Design review of a minibinder against bacterial large ribosomal subunit protein bL17

Target, bL17: MRHRNTKRKLGRKTGPRVSMLRNLVESVILYESIQTTKAKAKEARKIVEKLITIGKKGDLASRRQLMKYLYTDLSVKKILEVLAPKYKNRKGGYTRVTLLGTRKGDGAEIVKLELV

Starting binder: QPVMSKATLAFVMRYLIEQVEKLPAGSPELRRALALVDRYLAGDRSYRIAYRLFEVLAEDMDDDARALLKRFFERLRRQ

The predicted pose of the binder on its target:
Amino acid sequence: MRHRNTKRKLGRKTGPRVSMLRNLVESVILYESIQTTKAKAKEARKIVEKLITIGKKGDLASRRQLMKYLYTDLSVKKILEVLAPKYKNRKGGYTRVTLLGTRKGDGAEIVKLELV
Amino acid sequence: QPVMSKATLAFVMRYLIEQVEKLPAGSPELRRALALVDRYLAGDRSYRIAYRLFEVLAEDMDDDARALLKRFFERLRRQ
Repeated sequence: MRHRNTKRKLGRKTGPRVSMLRNLVESVILYESIQTTKAKAKEARKIVEKLITIGKKGDLASRRQLMKYLYTDLSVKKILEVLAPKYKNRKGGYTRVTLLGTRKGDGAEIVKLELV
Repeated sequence: QPVMSKATLAFVMRYLIEQVEKLPAGSPELRRALALVDRYLAGDRSYRIAYRLFEVLAEDMDDDARALLKRFFERLRRQ
């Protein structure tokens, strides 16, 4: 076993919706562009923007706050080392949502959620 | 226009290099990882170097980080 910290995430909620939303947020942070439904993008967008704003503060409390939400140190480091410096002079609006179309099965609007 | 920034690939490679320290001393995995790091430091900044280093490190990596990086590299290949 390589990472004791995985077990120490005992406060992590594992419900299907919570896990899906957190995975989506981590995907936006790492890949910087994803395709998803408009409803999911709206939820993920709010969280991504909040996390980037927290990361811009850069202090220990902010790092702990990021670590409580995010599953991976990879994503925490990406925010602190890449995204926070990139957006240091921007007051919010780090994301953009672009309509791509509708999904055939249920007609859900599909959007691209991406970092600017 | 790249789908993903060069800064993201460089960040991923830096993260993978940090994980090399977790490999057992004297292991074949460590020797392979160090050879890949040497190629990177010599100037090979290709996605392929990062992917091969990820493959060496994957079994020793945190499960959540491994899953996220696996999807990252799968997405790059589809481009």

All structures and effects on binding described here were computed, and none was tested experimentally.

The first candidate combined the binder substitutions p.Tyr15Ile and p.Leu69Arg, and it ranked far worse than the starting design. Tyr15, in binder helix 1, had hydrogen-bonded to target Asp73, and both it and Leu69, in helix 4, had rested against target Leu74. The variant could not be placed reliably on the target. Removing the hydroxyl and putting a charge beside a nonpolar side chain were both plausible causes.

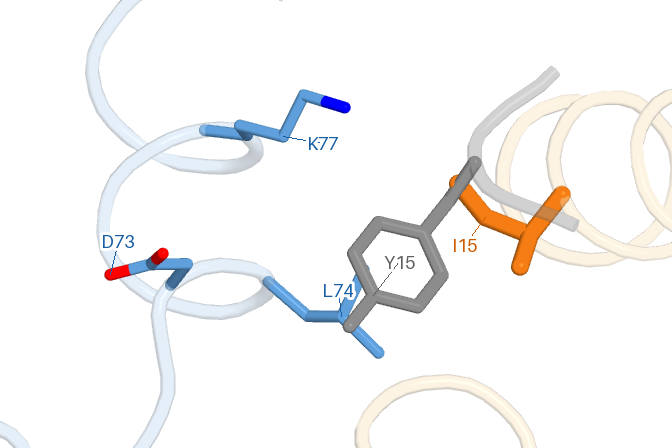
Binder p.Tyr15Ile with target Asp73, Leu74 and Lys77, showing the old side chain in gray, the new one in orange and target residues in blue. In every panel, a dashed line is a polar contact in that particular model; a bond that most other predictions lack is treated as absent in the text.

With p.Val3Gln, predicted binding was essentially unchanged. Val3, in the binder's N-terminal loop, had only grazed target Tyr31, and glutamine found no lasting partner. A salt bridge between binder Asp64 and target Lys9 also disappeared at no evident cost. The starting design remained the best design so far.

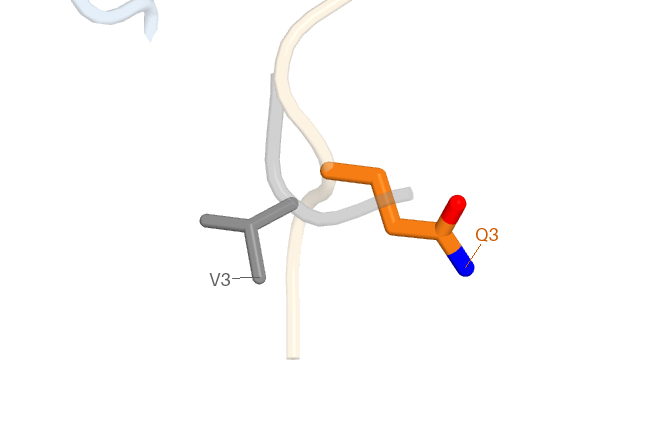
Binder p.Val3Gln, with no target residue near enough to be drawn.

In the same loop, p.Ser5Asn ranked about level with the starting design. Serine had brushed target Glu32, whereas asparagine made no consistent contact, and the bridge to target Lys9 was again absent. The position appeared peripheral, and the substitution was not kept.

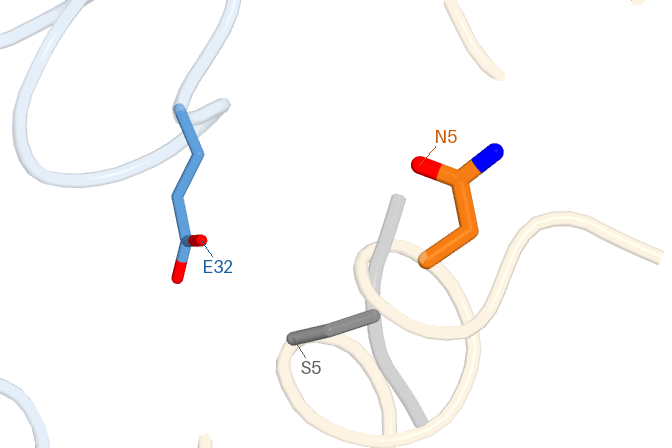
Binder p.Ser5Asn with target Glu32.

Pairing p.Ser5His with p.Arg14Tyr made predicted affinity fall sharply. Arg14, in binder helix 1, had formed a salt bridge with target Glu81, which an uncharged tyrosine could not reproduce. That loss was a reasonable suspect, but the modeled complex was too uncertain to interpret, and the histidine may also have contributed.

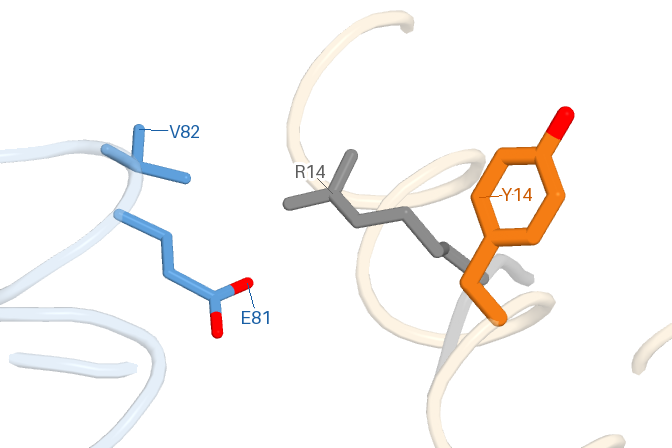
Binder p.Arg14Tyr with target Glu81 and Val82.

The next candidate carried p.Tyr15His, p.Leu69Ala, p.Arg71His and p.Phe72Trp, and its predicted affinity was much lower. Binder Tyr15 and Leu69 had covered target Leu74, while binder Arg71 had lain against target Tyr31, and Phe72 against target Leu30 and Tyr31. No dependable binding arrangement emerged. Shrinking some side chains while enlarging another may have spoiled the fit to this largely nonpolar surface.

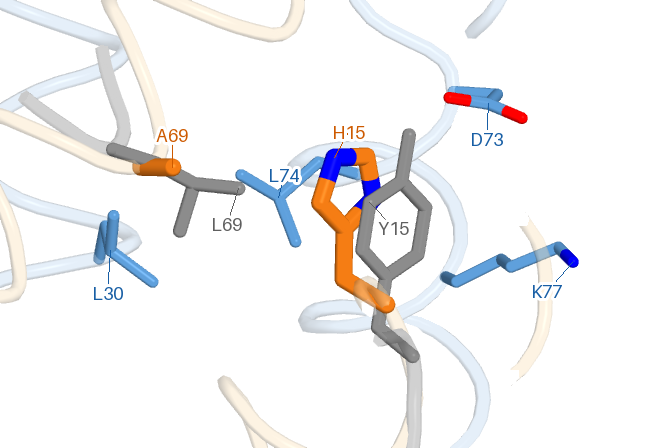
Binder p.Tyr15His and p.Leu69Ala, overlaid on the earlier design's pose, with target Leu30, Asp73, Leu74 and Lys77.

Together, p.Val12Thr and p.Asp62His were predicted to diminish binding. Binder position 12, in helix 1, skimmed target Leu30 with either side chain, and loop position 62 had no stable contact before or after. Binder Thr8 lost its contact with target Leu30, but otherwise the contacts offered little explanation.

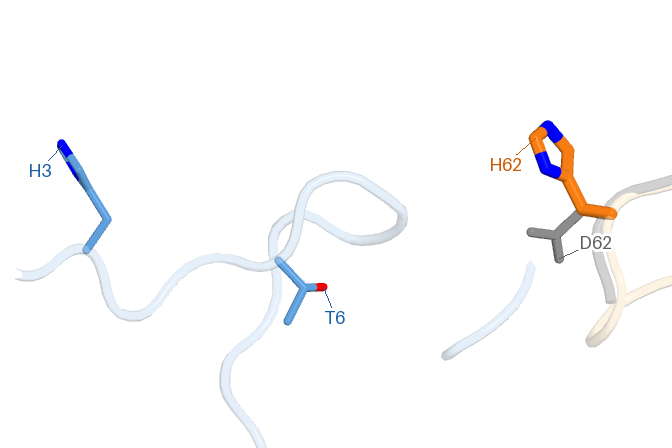
Binder p.Asp62His with target His3 and Thr6.

On its own, p.Phe72Leu left predicted binding about the same. Leucine reached target Leu30 and Tyr31 just as phenylalanine had, suggesting that this helix 4 position did not require an aromatic ring. Binder Tyr15 gained contact with target Lys77, and binder Asp64 lost its bridge to target Lys9. The starting design was retained.

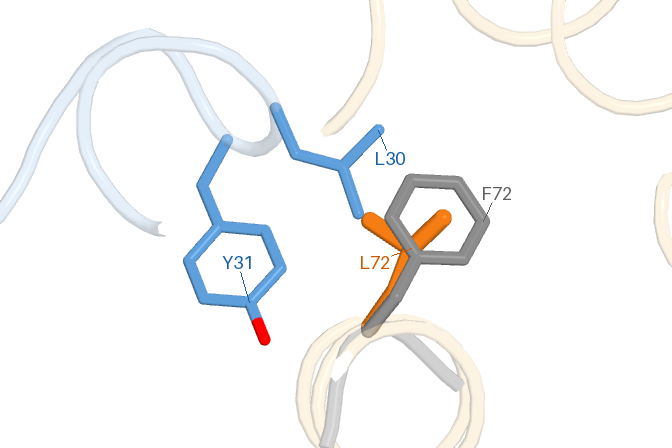
Binder p.Phe72Leu with target Leu30 and Tyr31.

A candidate with p.Glu18Arg, p.Asp62Glu, p.Arg71Lys and p.Arg75Ser ranked far worse. Glu18, in binder helix 1, had formed a salt bridge with target Lys77. Arginine paired with target Glu81 instead, but brought its positive charge close to that lysine. In helix 4, binder Lys71 only grazed target Ser27 and Tyr31, while Ser75 gave up arginine's contact with target Tyr31 and its hydrogen bond to the target Ser33 backbone. Binder position 62 stayed unengaged. Charge repulsion and poorer coverage of the target's tyrosine could both have mattered.

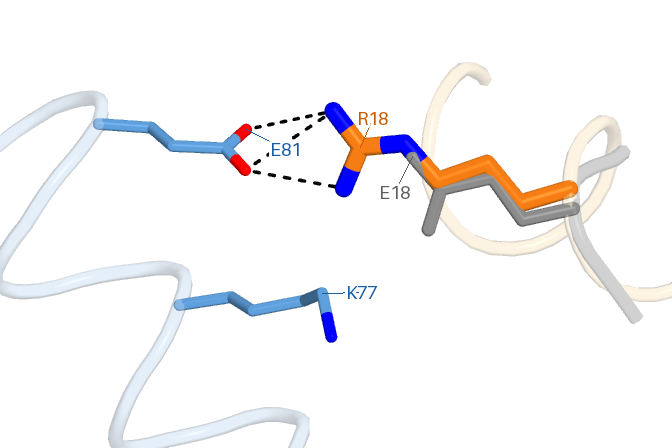
Binder p.Glu18Arg with target Lys77 and Glu81.

For p.Val3Ile, p.Met61Ser, p.Asp62His and p.Asp64Asn in combination, predicted binding was greatly reduced. None of the three new loop residues held a contact. Asp64, in binder helix 4, had formed salt bridges with target Lys9 and Arg12 and leaned on target Tyr71, whereas asparagine merely brushed target Tyr71 and Thr72. Binder Ala65 gained contact with target Thr72, but binder Tyr15 lost its hydrogen bond and Thr8 left target Leu30. The decline could not be assigned to one substitution.

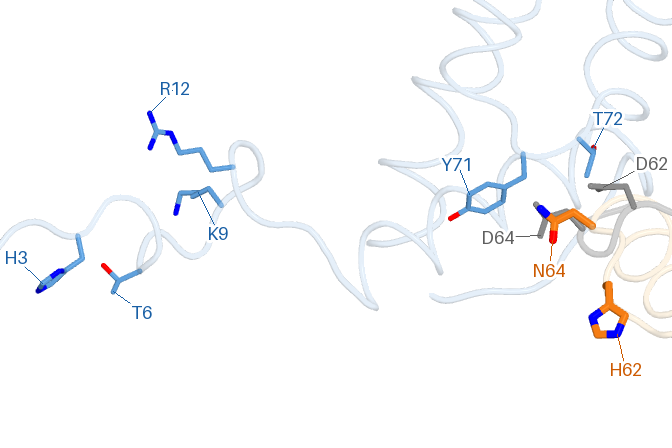
Binder p.Asp64Asn and p.Asp62His with target His3, Thr6, Lys9, Arg12, Tyr71 and Thr72.

The single substitution p.Asp64Leu was predicted to boost binding. Leucine gave up the salt bridges to target Lys9 and Arg12 and settled against target Tyr71 and Thr72. Exposed salt bridges often contribute little because water competes for the charges, so nonpolar contact with the tyrosine and threonine was plausibly worth more. The gain came even though binder Thr8 withdrew from target Leu30 and binder Leu68 loosened against target Leu30 and Tyr31. This candidate became the best design so far.

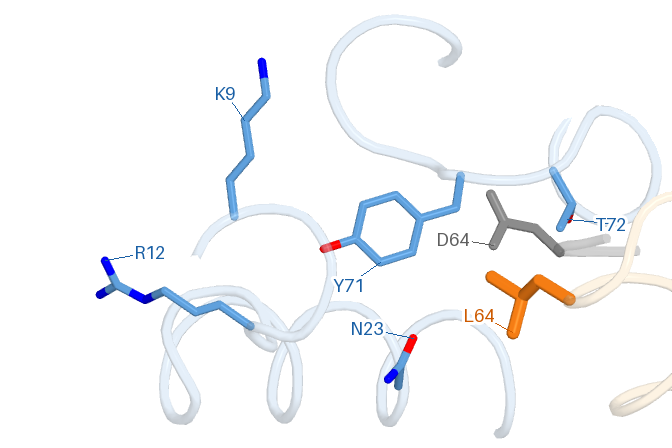
Binder p.Asp64Leu with target Lys9, Arg12, Asn23, Tyr71 and Thr72.

When p.Tyr15Leu, p.Ala65Lys, p.Leu68Phe and p.Arg75Lys were added to that design, predicted affinity fell steeply. Binder Tyr15 had engaged target Asp73, Leu74 and Lys77, and binder Arg75 had reached target Tyr31 and Ser33. Along helix 4, Ala65 had sat lightly by target Thr72 and Leu74, and Leu68 had fitted against target Glu26 and Leu74. The variant had no trustworthy placement, so crowding by the larger side chains and loss of hydrogen bonds remained conjectures.

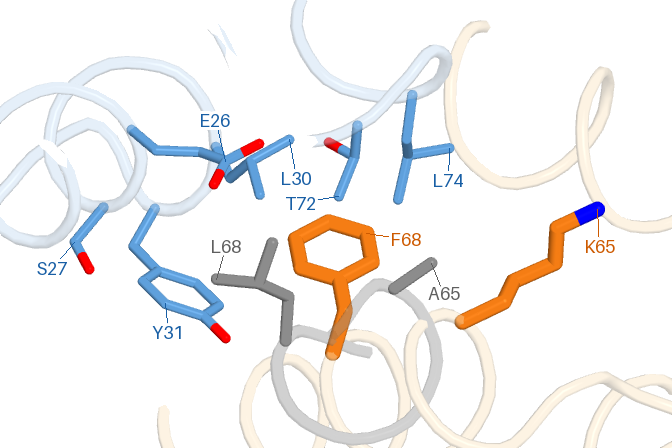
Binder p.Leu68Phe and p.Ala65Lys with target Glu26, Ser27, Leu30, Tyr31, Thr72 and Leu74.

The pair p.Tyr15Leu and p.Leu68Gln ranked far worse than the best design so far. Binder Leu15 lost the hydrogen bond to target Asp73 and scarcely reached target Leu74 and Lys77, while binder Gln68 left its predecessor's partners for target Thr72. The whole binder shifted, gaining some helix 4 contacts but breaking its Glu18 bridge to target Lys77 and its Leu64 contact with target Tyr71. One or both original side chains probably helped hold the helices in position.

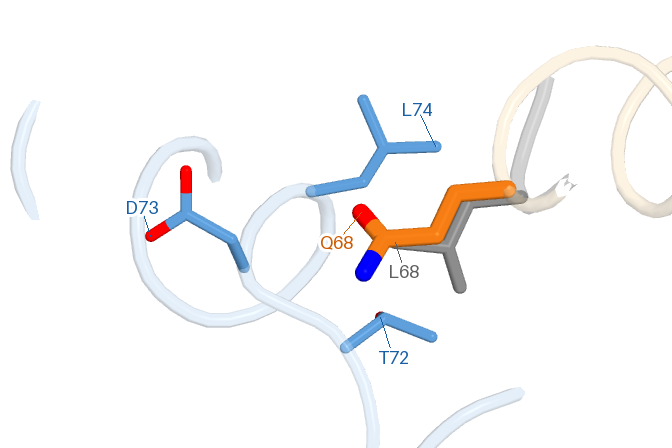
Binder p.Leu68Gln, with the old binder overlaid on the new pose, beside target Thr72, Asp73 and Leu74.

With p.Thr8Leu and p.Leu68His, predicted affinity was far lower. Thr8, in binder helix 1, had hydrogen-bonded to target Glu32 and Lys78, which a leucine side chain could not do. Histidine put a polar ring where binder Leu68 had met target Leu74. Either change could have been costly, but the complex was not modeled with enough certainty to show new contacts.

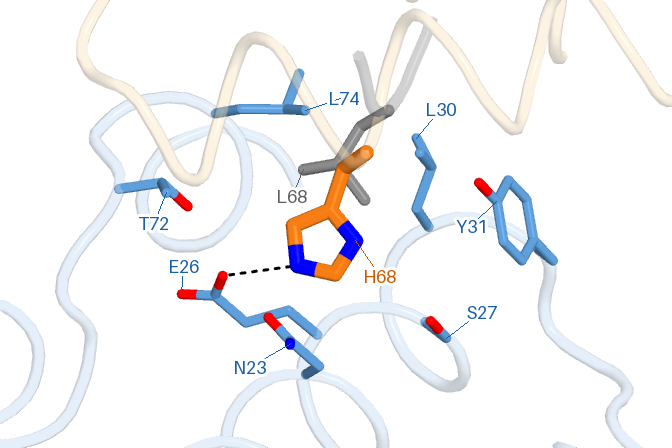
Binder p.Leu68His with target residues including Glu26, Leu30, Tyr31 and Leu74.

Combining p.Leu68Met with p.Arg75His was predicted to diminish binding greatly. Methionine kept the contact with target Glu26 and the backbone hydrogen bond to target Tyr31, but exchanged target Leu74 for Leu30. Binder His75 retained neither of arginine's partners, target Tyr31 and Ser33. Histidine's shorter reach and the loss of leucine's branched shape were both possible reasons.

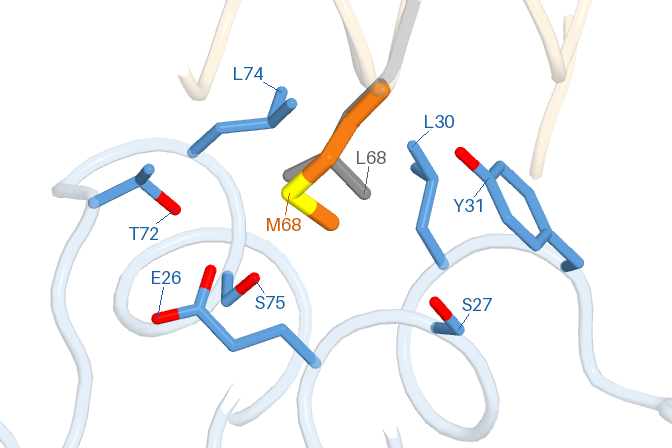
Binder p.Leu68Met with target residues including Glu26, Leu30, Tyr31 and Leu74.

The next candidate introduced p.Met4Ile and p.Phe72Leu, and predicted affinity rose. Binder loop residue Met4 had only skimmed target Tyr31 and Glu32, whereas isoleucine sat against the tyrosine. Binder Leu72 reached target Leu30 as well as Tyr31, where phenylalanine in this background had met only the latter. Binder Leu64 and Leu68 gained contact with target Glu26 and Tyr31, respectively, although binder Tyr15 lost its hydrogen bond. Closer nonpolar enclosure of target Tyr31 was a likely explanation. Because p.Phe72Leu had been neutral in a different background, the gain could have come from the isoleucine or from the combination. Both were carried forward.

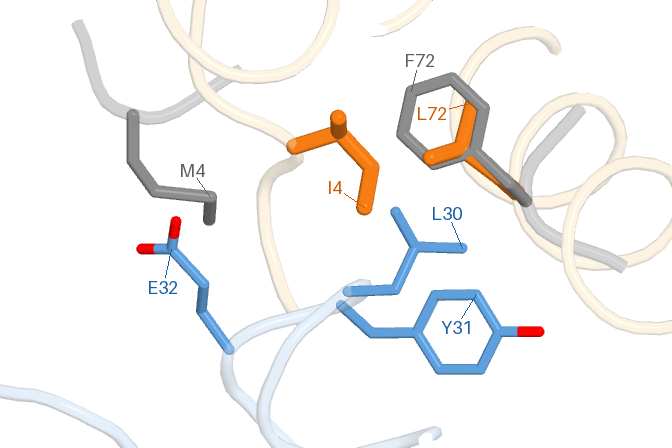
Binder p.Phe72Leu and p.Met4Ile with target Leu30, Tyr31 and Glu32.

After p.Phe11Val and p.Arg71Tyr were added, predicted binding was strongly reduced. Phe11, in binder helix 1, had spanned target Leu74, Lys77, Lys78 and Val82, but valine reached only the lysines, with binder Ala7 now meeting target Val82. Binder Tyr71 kept the contact with target Tyr31, while binder Arg75 lost it and Thr8 lost its hydrogen bond to target Glu32. Valine probably underfilled the space left by the ring, though its effect was not isolated.

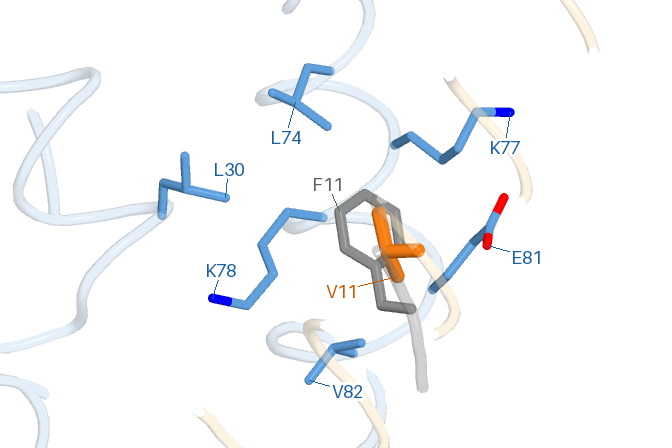
Binder p.Phe11Val with target Leu30, Leu74, Lys77, Lys78, Glu81 and Val82.

A candidate bearing p.Val3Pro, p.Leu9Phe, p.Pro24Glu and p.Ala65Val ranked better than the best design so far. Of these binder positions, only 65 engaged the target, with valine resting on target Thr72 and Leu74 where alanine had hardly reached. Binder Tyr15 regained its hydrogen bond to target Asp73, while binder Leu64 and Leu68 left target Glu26, and Arg75 lost its bond to target Ser33. Better filling by valine was the simplest reading, but the other substitutions could have acted through the binder's conformation. All four were kept.

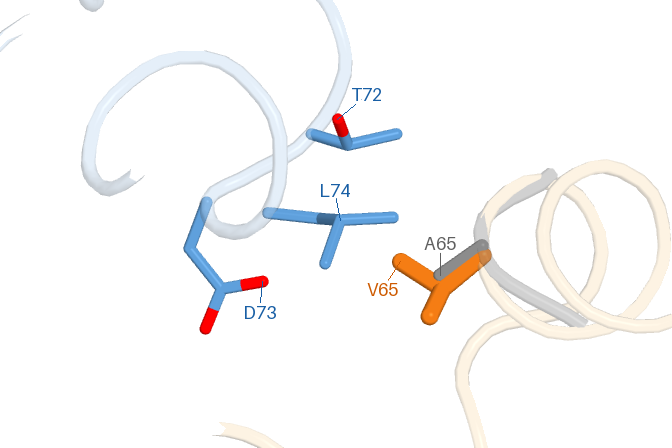
Binder p.Ala65Val, with the old binder overlaid on the new pose, beside target Thr72, Asp73 and Leu74.

That candidate was the best overall, ranking far better than the start with a confidently predicted interface. It carried p.Val3Pro, p.Met4Ile, p.Leu9Phe, p.Pro24Glu, p.Asp64Leu, p.Ala65Val and p.Phe72Leu.

Final binder: QPPISKATFAFVMRYLIEQVEKLEAGSPELRRALALVDRYLAGDRSYRIAYRLFEVLAEDMDDLVRALLKRLFERLRRQ

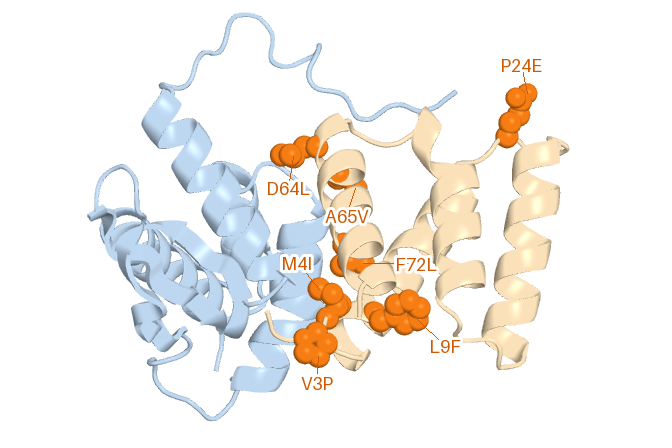
The whole final complex, with the target in pale blue, the binder in pale orange and side chains that differ from the start as orange spheres.

Overall, the predictions favored branched, nonpolar side chains against target Leu30 and Tyr31 and against target Tyr71, Thr72 and Leu74. Binder Ile4 and Leu72 served the first patch, helped by the long side chain of Arg71. Binder Leu64, Val65 and Leu69 served the second, and Leu68 linked the two. The clearest lesson was at binder position 64, where leucine outranked a salt-bridging aspartate. Along helix 1, the favored design kept a large ring at Phe11 against target Leu74, Lys77, Lys78 and Val82. It also kept hydroxyls at binder Thr8, for target Glu32 and Lys78, and at binder Tyr15, for target Asp73. Binder Arg14 and Glu18 supplied the opposite charges for target Glu81 and Lys77.

The predictions disfavored candidates that shrank binder Phe11, replaced Tyr15, Leu68 or Leu69, removed the Thr8 hydroxyl, disturbed the helix 1 charge pairs, or exchanged Arg71 or Arg75. Each of those changes came with other substitutions, and binder Arg75 was no longer a steady contact in the final model, so they were grounds for caution rather than proof that any one residue was indispensable.